The binder covered a largely helical surface of the RNA polymerase sigma factor SigX from Bacillales, where a patch of leucine, isoleucine and aromatic side chains was bordered by charged residues. It was a nanobody of 114 residues, meeting this surface with all three CDR loops and part of its framework. Every structure and every effect on binding described here was computed, not measured.

Target sequence: MPKRELEDWYNAYSTTIYQYVFFLVRDVELAEDITQETFYRAYKQAARFRQQASVKTWLHRIARNAAYDELRRKRLIAFVTFTKQHEPQMDDLVLRSLLTKELHSKLYQAISQLKLVYRDVLVLRYIEELSVKDTAQILGFSESKVKRTAARALQSLTTIMKERGWDDEMAR

Starting binder: QVQLVETGGGLVQPGGSLRLSCTASGFTLSIDPVTWYRQAPGKQRELVAVIFPSGKLKNYTDSVRGRFTISRDNTKNMVYLQMNSLKPEDTAVYYCNVFLSSSWGQGTQVTVSS

Co-folded model of the target and the binder:
Amino acid sequence: MPKRELEDWYNAYSTTIYQYVFFLVRDVELAEDITQETFYRAYKQAARFRQQASVKTWLHRIARNAAYDELRRKRLIAFVTFTKQHEPQMDDLVLRSLLTKELHSKLYQAISQLKLVYRDVLVLRYIEELSVKDTAQILGFSESKVKRTAARALQSLTTIMKERGWDDEMAR
Amino acid sequence: QVQLVETGGGLVQPGGSLRLSCTASGFTLSIDPVTWYRQAPGKQRELVAVIFPSGKLKNYTDSVRGRFTISRDNTKNMVYLQMNSLKPEDTAVYYCNVFLSSSWGQGTQVTVSS
């Protein structure tokens, strides 16, 4: 793969990939490492990439695989150490990269509390702005499974938000 | 590829009302949360309101709570922002968006002049 092409992809997508990975792993240093690993894997695989999907979609698939590999590894380590719950650092990073208001930050925090598959589908669809088709390719789901999973994820999100003081307008 | 269009802005006196509309061309909004944002001159965009697909779950930023109402009509593929009791500080360009997307349309100008 030409060095210039990889540099172009890194310049175009590294921030986007970092944002996606951060929502998955919720750890600044780990998300930085996985972002670099994503582009290293992309470099190694570039000769086999033949536009079966967009570059953006392809990079997200690599990023997801790298992130899930690391989450499986950390789960084993955390089980062995029998240790403390890791606190997410989402708020500081989200505020710096997005410069968001209080309502926006609450939505991002609520998404970060979802279980992994729900976080993944909502972030791909609504933050990374990938289509149902491209999201399906990244997740290894059918398009109908993406839609069902997103609907369930939104329901779970509404439950979290109601617990945080959101009111159903129908009650008024 | 797909585009949201904001309409309904205008010039209004303090205490007045406007109804903004958001529609999609080329796709259906009925399965997506929709947000309204606003941006005053020289300020950062801020999230104003969000409505979830059923239309039952909504929320607002504190400065508009009780004055603004977000609603949707999925049969018409429309989302609305009813703005009542408008204040000069509500002056901004208003944008609708698919949930937390960073893709922006042209917006619609709302000006509240004393």

Numbering ran sequentially along each chain and followed no antibody scheme. Each candidate was made from the running best, initially the starting binder.

## Candidate 1: position 101

The computed result of S to D at position 101 was weaker binding. In CDR3, S101 had made a backbone-to-backbone hydrogen bond with the target's Y126 and another hydrogen bond with its E129. The candidate could not be placed reliably, but repulsion between aspartate and E129 was a plausible cause.

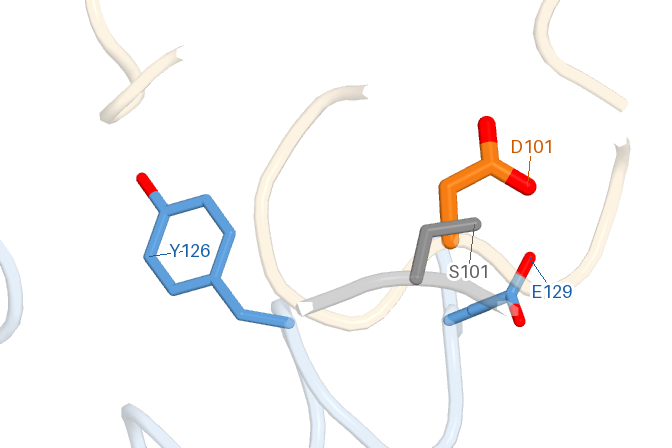
S to D at position 101, overlaid on the earlier pose, with the old side chain gray, the new one orange, and target Y126 and E129 blue. These views use one predicted model apiece and draw its polar contacts as dashes; the discussion ignores those that don't recur across predictions.

## Candidate 2: position 103

When S to K at position 103 was applied, predicted binding went down. This CDR3 serine had also hydrogen-bonded to the target's E129. Lysine offered a complementary charge, yet no dependable pose emerged, perhaps because it was too long for a site that suited serine.

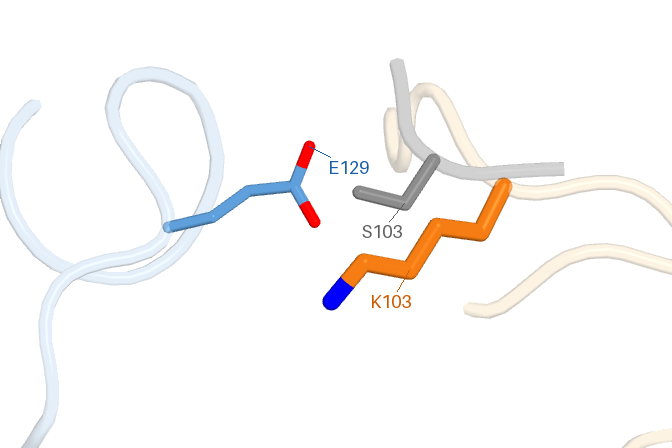
S to K at position 103, with target E129.

## Candidate 3: position 32

Modelling indicated that D to F at position 32 weakened the interface. In CDR1, D32 had formed a salt bridge with the target's R125 and a hydrogen bond with its Y126, against which it also rested. A phenylalanine side chain could supply neither polar interaction, which may explain why the binder's placement became uncertain.

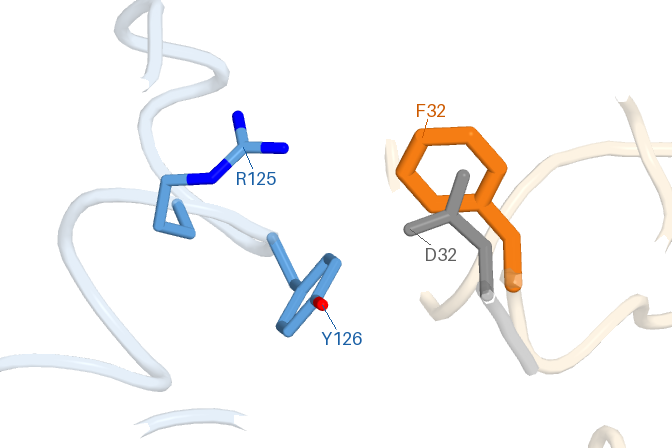
D to F at position 32, with target R125 and Y126.

## Candidate 4: position 103

For S to N at position 103, predicted affinity was about unaltered. Asparagine only grazed the target's E129, and the binder's L57 and K58 lost their packing against target K162 and E169. A small polar residue seemed tolerable here even without serine's hydrogen bond. The starting binder remained the running best.

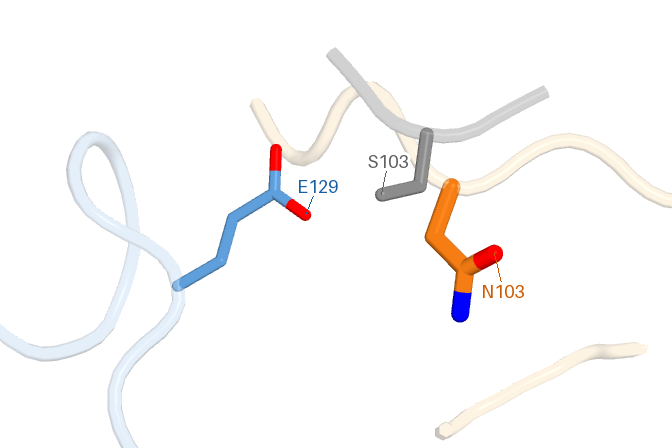
S to N at position 103, with target E129.

## Candidate 5: positions 59 and 101

Once the binder carried N to G at position 59 and S to T at position 101, its predicted affinity rose sharply. In CDR2, N59 had lain against the target's L103 and W166, whereas glycine merely brushed W166. T101 kept the backbone bond to target Y126 and now packed against it as well as E129, though the hydrogen bond to E129 disappeared. Binder E46 and F52 parted from target K101 and W166, respectively.

Threonine's extra methyl group may have improved the fit, or glycine may have let CDR2 settle, but neither edit was tested alone. Both passed into the new running best.

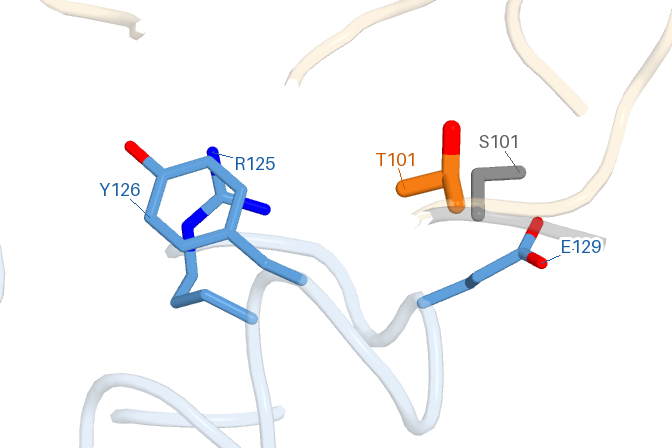
S to T at position 101, with target R125, Y126 and E129.

## Candidate 6: positions 32 and 33

Introduced together, D to V at position 32 and P to L at position 33 were a large setback for predicted binding. D32 had hydrogen-bonded to the target's Y126, while P33 had nestled against its Y126 and L154. No trustworthy pose remained. Losing either the polar bond or proline's rigidity could have unsettled CDR1.

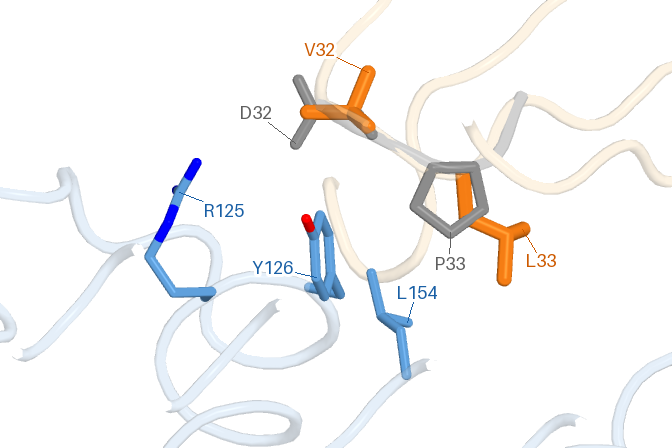
D to V at position 32 and P to L at position 33, overlaid on the earlier pose, with target R125, Y126 and L154.

## Candidate 7: position 57

For L to Y at position 57, much weaker binding was computed. The CDR2 leucine had packed against the target's T158 and M161, and tyrosine retained only T158. The binder shifted, and its K56 lost contact with target M170, suggesting that the ring was too bulky for this site.

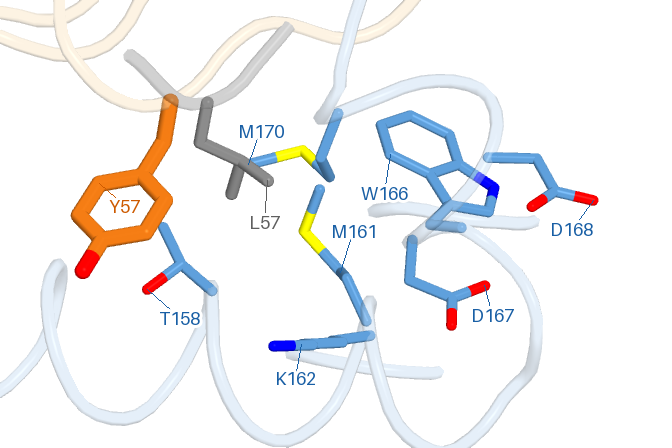
L to Y at position 57, with target residues including T158, M161 and M170.

## Candidate 8: position 100

With L to A at position 100 applied, predicted binding declined. L100 in CDR3 had rested on the target's Y108 and I127. The candidate adopted a different pose, with alanine just skimming target Q19. Leucine's larger hydrophobic side chain had probably helped anchor the original arrangement.

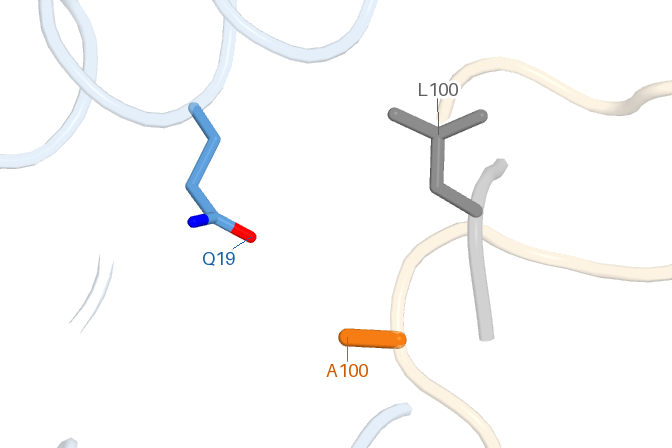
L to A at position 100, with the old binder overlaid on the new pose and target Q19 drawn.

## Candidate 9: position 32

According to the prediction, D to L at position 32 greatly weakened the interface. Leucine was close to aspartate in size, but its side chain could not hydrogen-bond to the target's Y126, and no convincing pose was found. Alongside the phenylalanine result, this pointed to a need for polarity here.

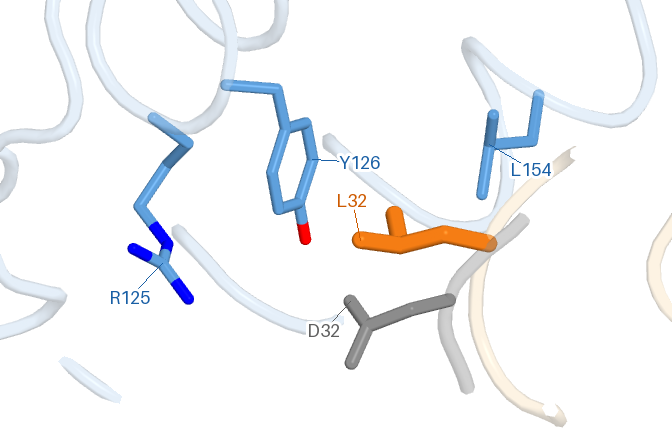
D to L at position 32, with target R125, Y126 and L154.

## Candidate 10: position 101

For T to P at position 101, predicted affinity was severely compromised. Threonine had packed against the target's Y126 and E129 and bonded to the backbone of Y126. Proline, with no amide hydrogen and a restricted backbone, probably disrupted that pairing, although the pose was too uncertain to show it.

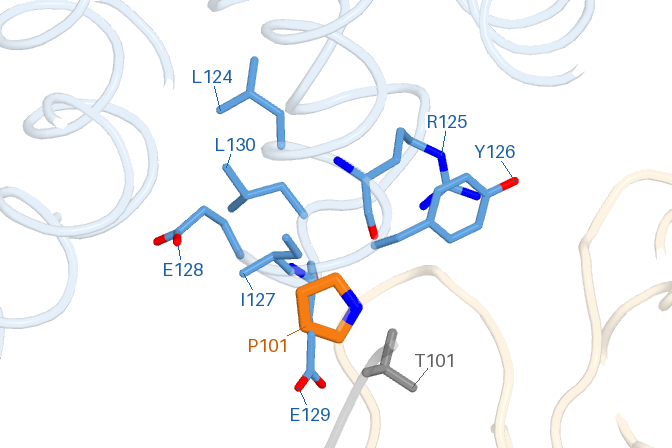
T to P at position 101, overlaid on the earlier pose, with target L124 through L130.

## Candidate 11: position 58

When the binder carried K to T at position 58, its expected affinity fell. This CDR2 lysine had lain against the target's E169, while threonine made only glancing contact with its W166. The shorter, branched side chain may have lacked the reach to engage that stretch of the target.

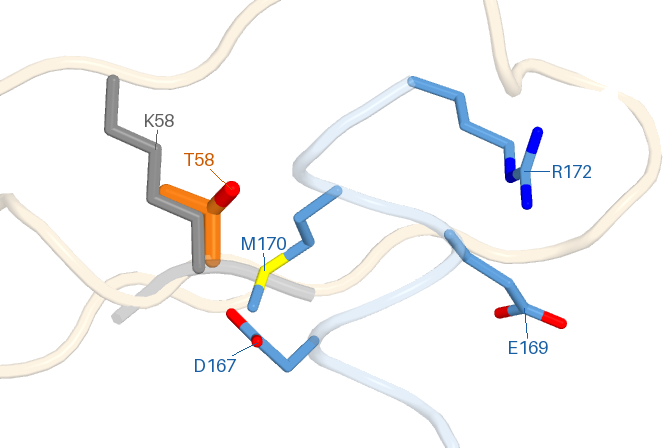
K to T at position 58, with target D167, E169, M170 and R172.

## Candidate 12: positions 53 and 59

Introduced into CDR2, P to A at position 53 and G to N at position 59 were a major setback for modelled binding. Neither residue at 53 touched the target consistently. The restored N59 again met target L103 and W166, and binder F99 gained target L154, but binder P33 and K56 lost target Y126 and M170.

The result was consistent with a benefit from glycine, but proline might equally have been maintaining the loop's shape. Candidate 5 remained the running best.

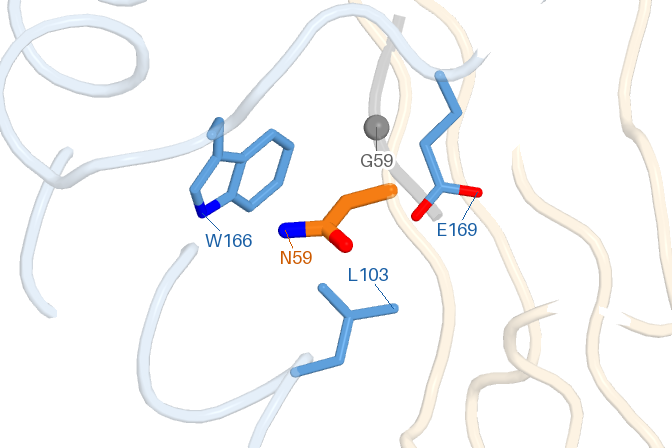
G to N at position 59, with target L103, W166 and E169.

## Candidate 13: position 31

The computed effect of I to E at position 31 was tighter binding. Before and after, this CDR1 residue scarcely reached the target's Y126 and L154, so the contacts did not explain the gain. The candidate became the running best.

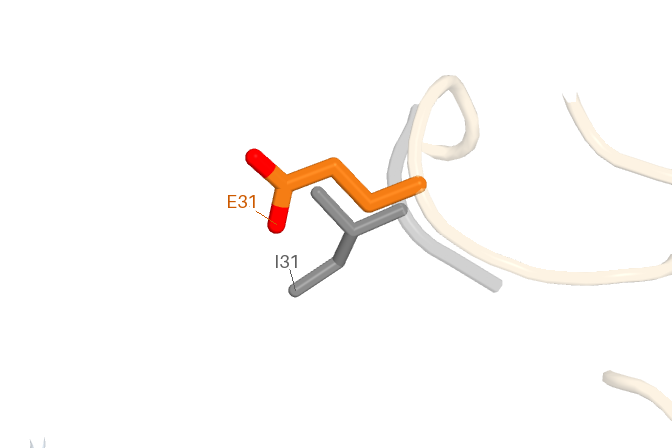
I to E at position 31, with no target residue near enough to draw.

## Candidate 14: positions 33 and 100

When P to L at position 33 and L to R at position 100 were applied, predicted binding dropped steeply. P33 had contacted the target's L154, and L100 its L107, Y108 and I127. The candidate had no reliable pose. Placing a charge in that hydrophobic patch was a likely penalty, though it could not be separated from the loss of proline.

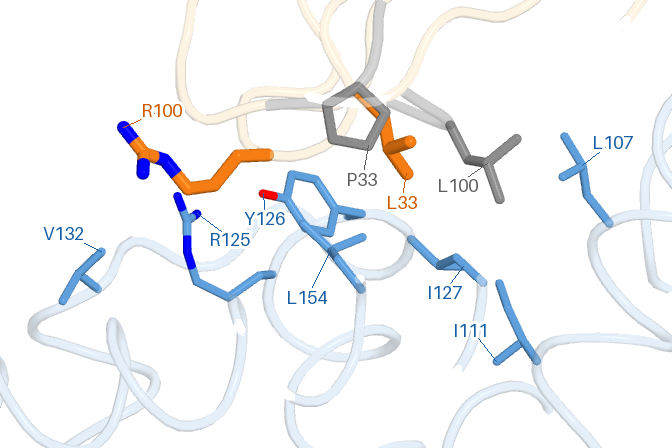
P to L at position 33 and L to R at position 100, overlaid on the earlier pose, with target residues including L107, I127 and L154.

## Candidate 15: position 103

As modelled, S to I at position 103 weakened the interface. The hydrogen bond to the target's E129 vanished, and isoleucine found no lasting partner. Other contacts rearranged: binder L47 exchanged target L103 for W166, and binder V98 left target Y126. Since asparagine had been tolerated and lysine had not, the site appeared to prefer small polar residues.

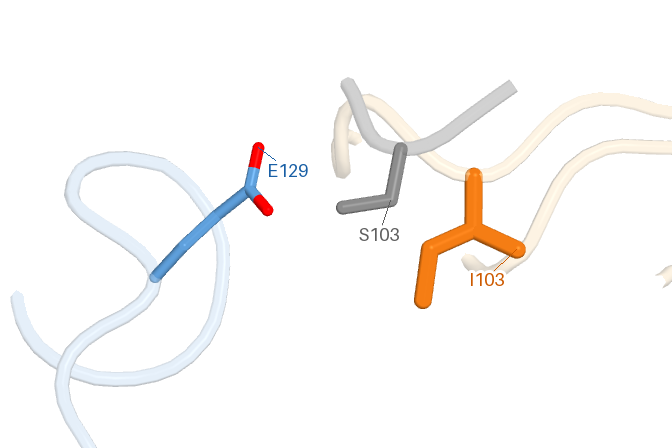
S to I at position 103, with target E129.

## Candidate 16: position 57

Introduced into the running best, L to Q at position 57 was an improvement for predicted binding. Leucine by then contacted the target's T158, K162 and D167, and glutamine kept only T158. Binder V50 and L100 also lost target W166 and L107, but binder K58 and Y60 gained backbone hydrogen bonds to target D168.

Flexible, polar glutamine may have allowed this pairing with the target's loop where bulky tyrosine had not. The edit was kept.

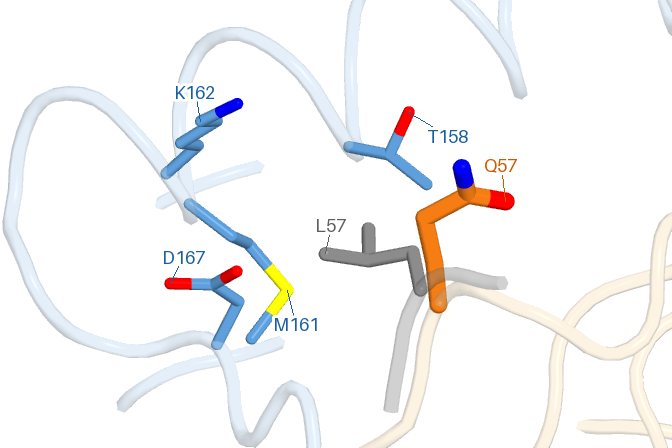
L to Q at position 57, with target T158, M161, K162 and D167.

## The resulting interface

The overall best was candidate 16: QVQLVETGGGLVQPGGSLRLSCTASGFTLSEDPVTWYRQAPGKQRELVAVIFPSGKQKGYTDSVRGRFTISRDNTKNMVYLQMNSLKPEDTAVYYCNVFLTSSWGQGTQVTVSS

It carried I to E at position 31, L to Q at position 57, N to G at position 59 and S to T at position 101. Its interface was modelled with confidence, and its predicted binding was far better than the starting binder's.

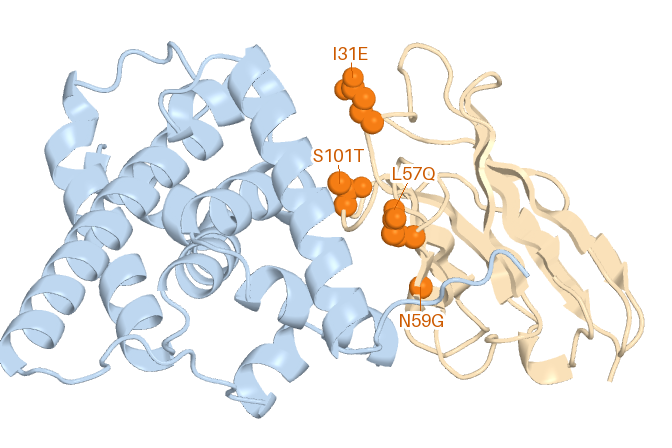
The whole final complex, with the target pale blue, the binder pale orange and side chains that differ from the start as orange spheres.

The predictions favored a hydrophobic center. Binder F99 and L100 together covered target L107, Y108, Y126, I127 and L157, binder F52 met target L157, T158 and M161, and the framework's L47 rested on target L103 and H104. Of these binder positions only 100 was edited, and leucine fared best.

Around that center, they favored polar contacts: the binder's D32 and the backbone of its T101 bonded to target Y126, a small polar residue at 103 beside target E129, and binder K58 and Y60 paired with target D168. Glutamate at 31 and glutamine at 57 each helped alone, whereas support for glycine at 59, threonine over serine at 101 and the prolines at 33 and 53 came only from paired edits. The predictions argued against hydrophobic residues at 32, a bulky ring at 57, threonine at 58, a truncated or possibly a charged side chain at 100, aspartate or proline at 101, and lysine or isoleucine at 103.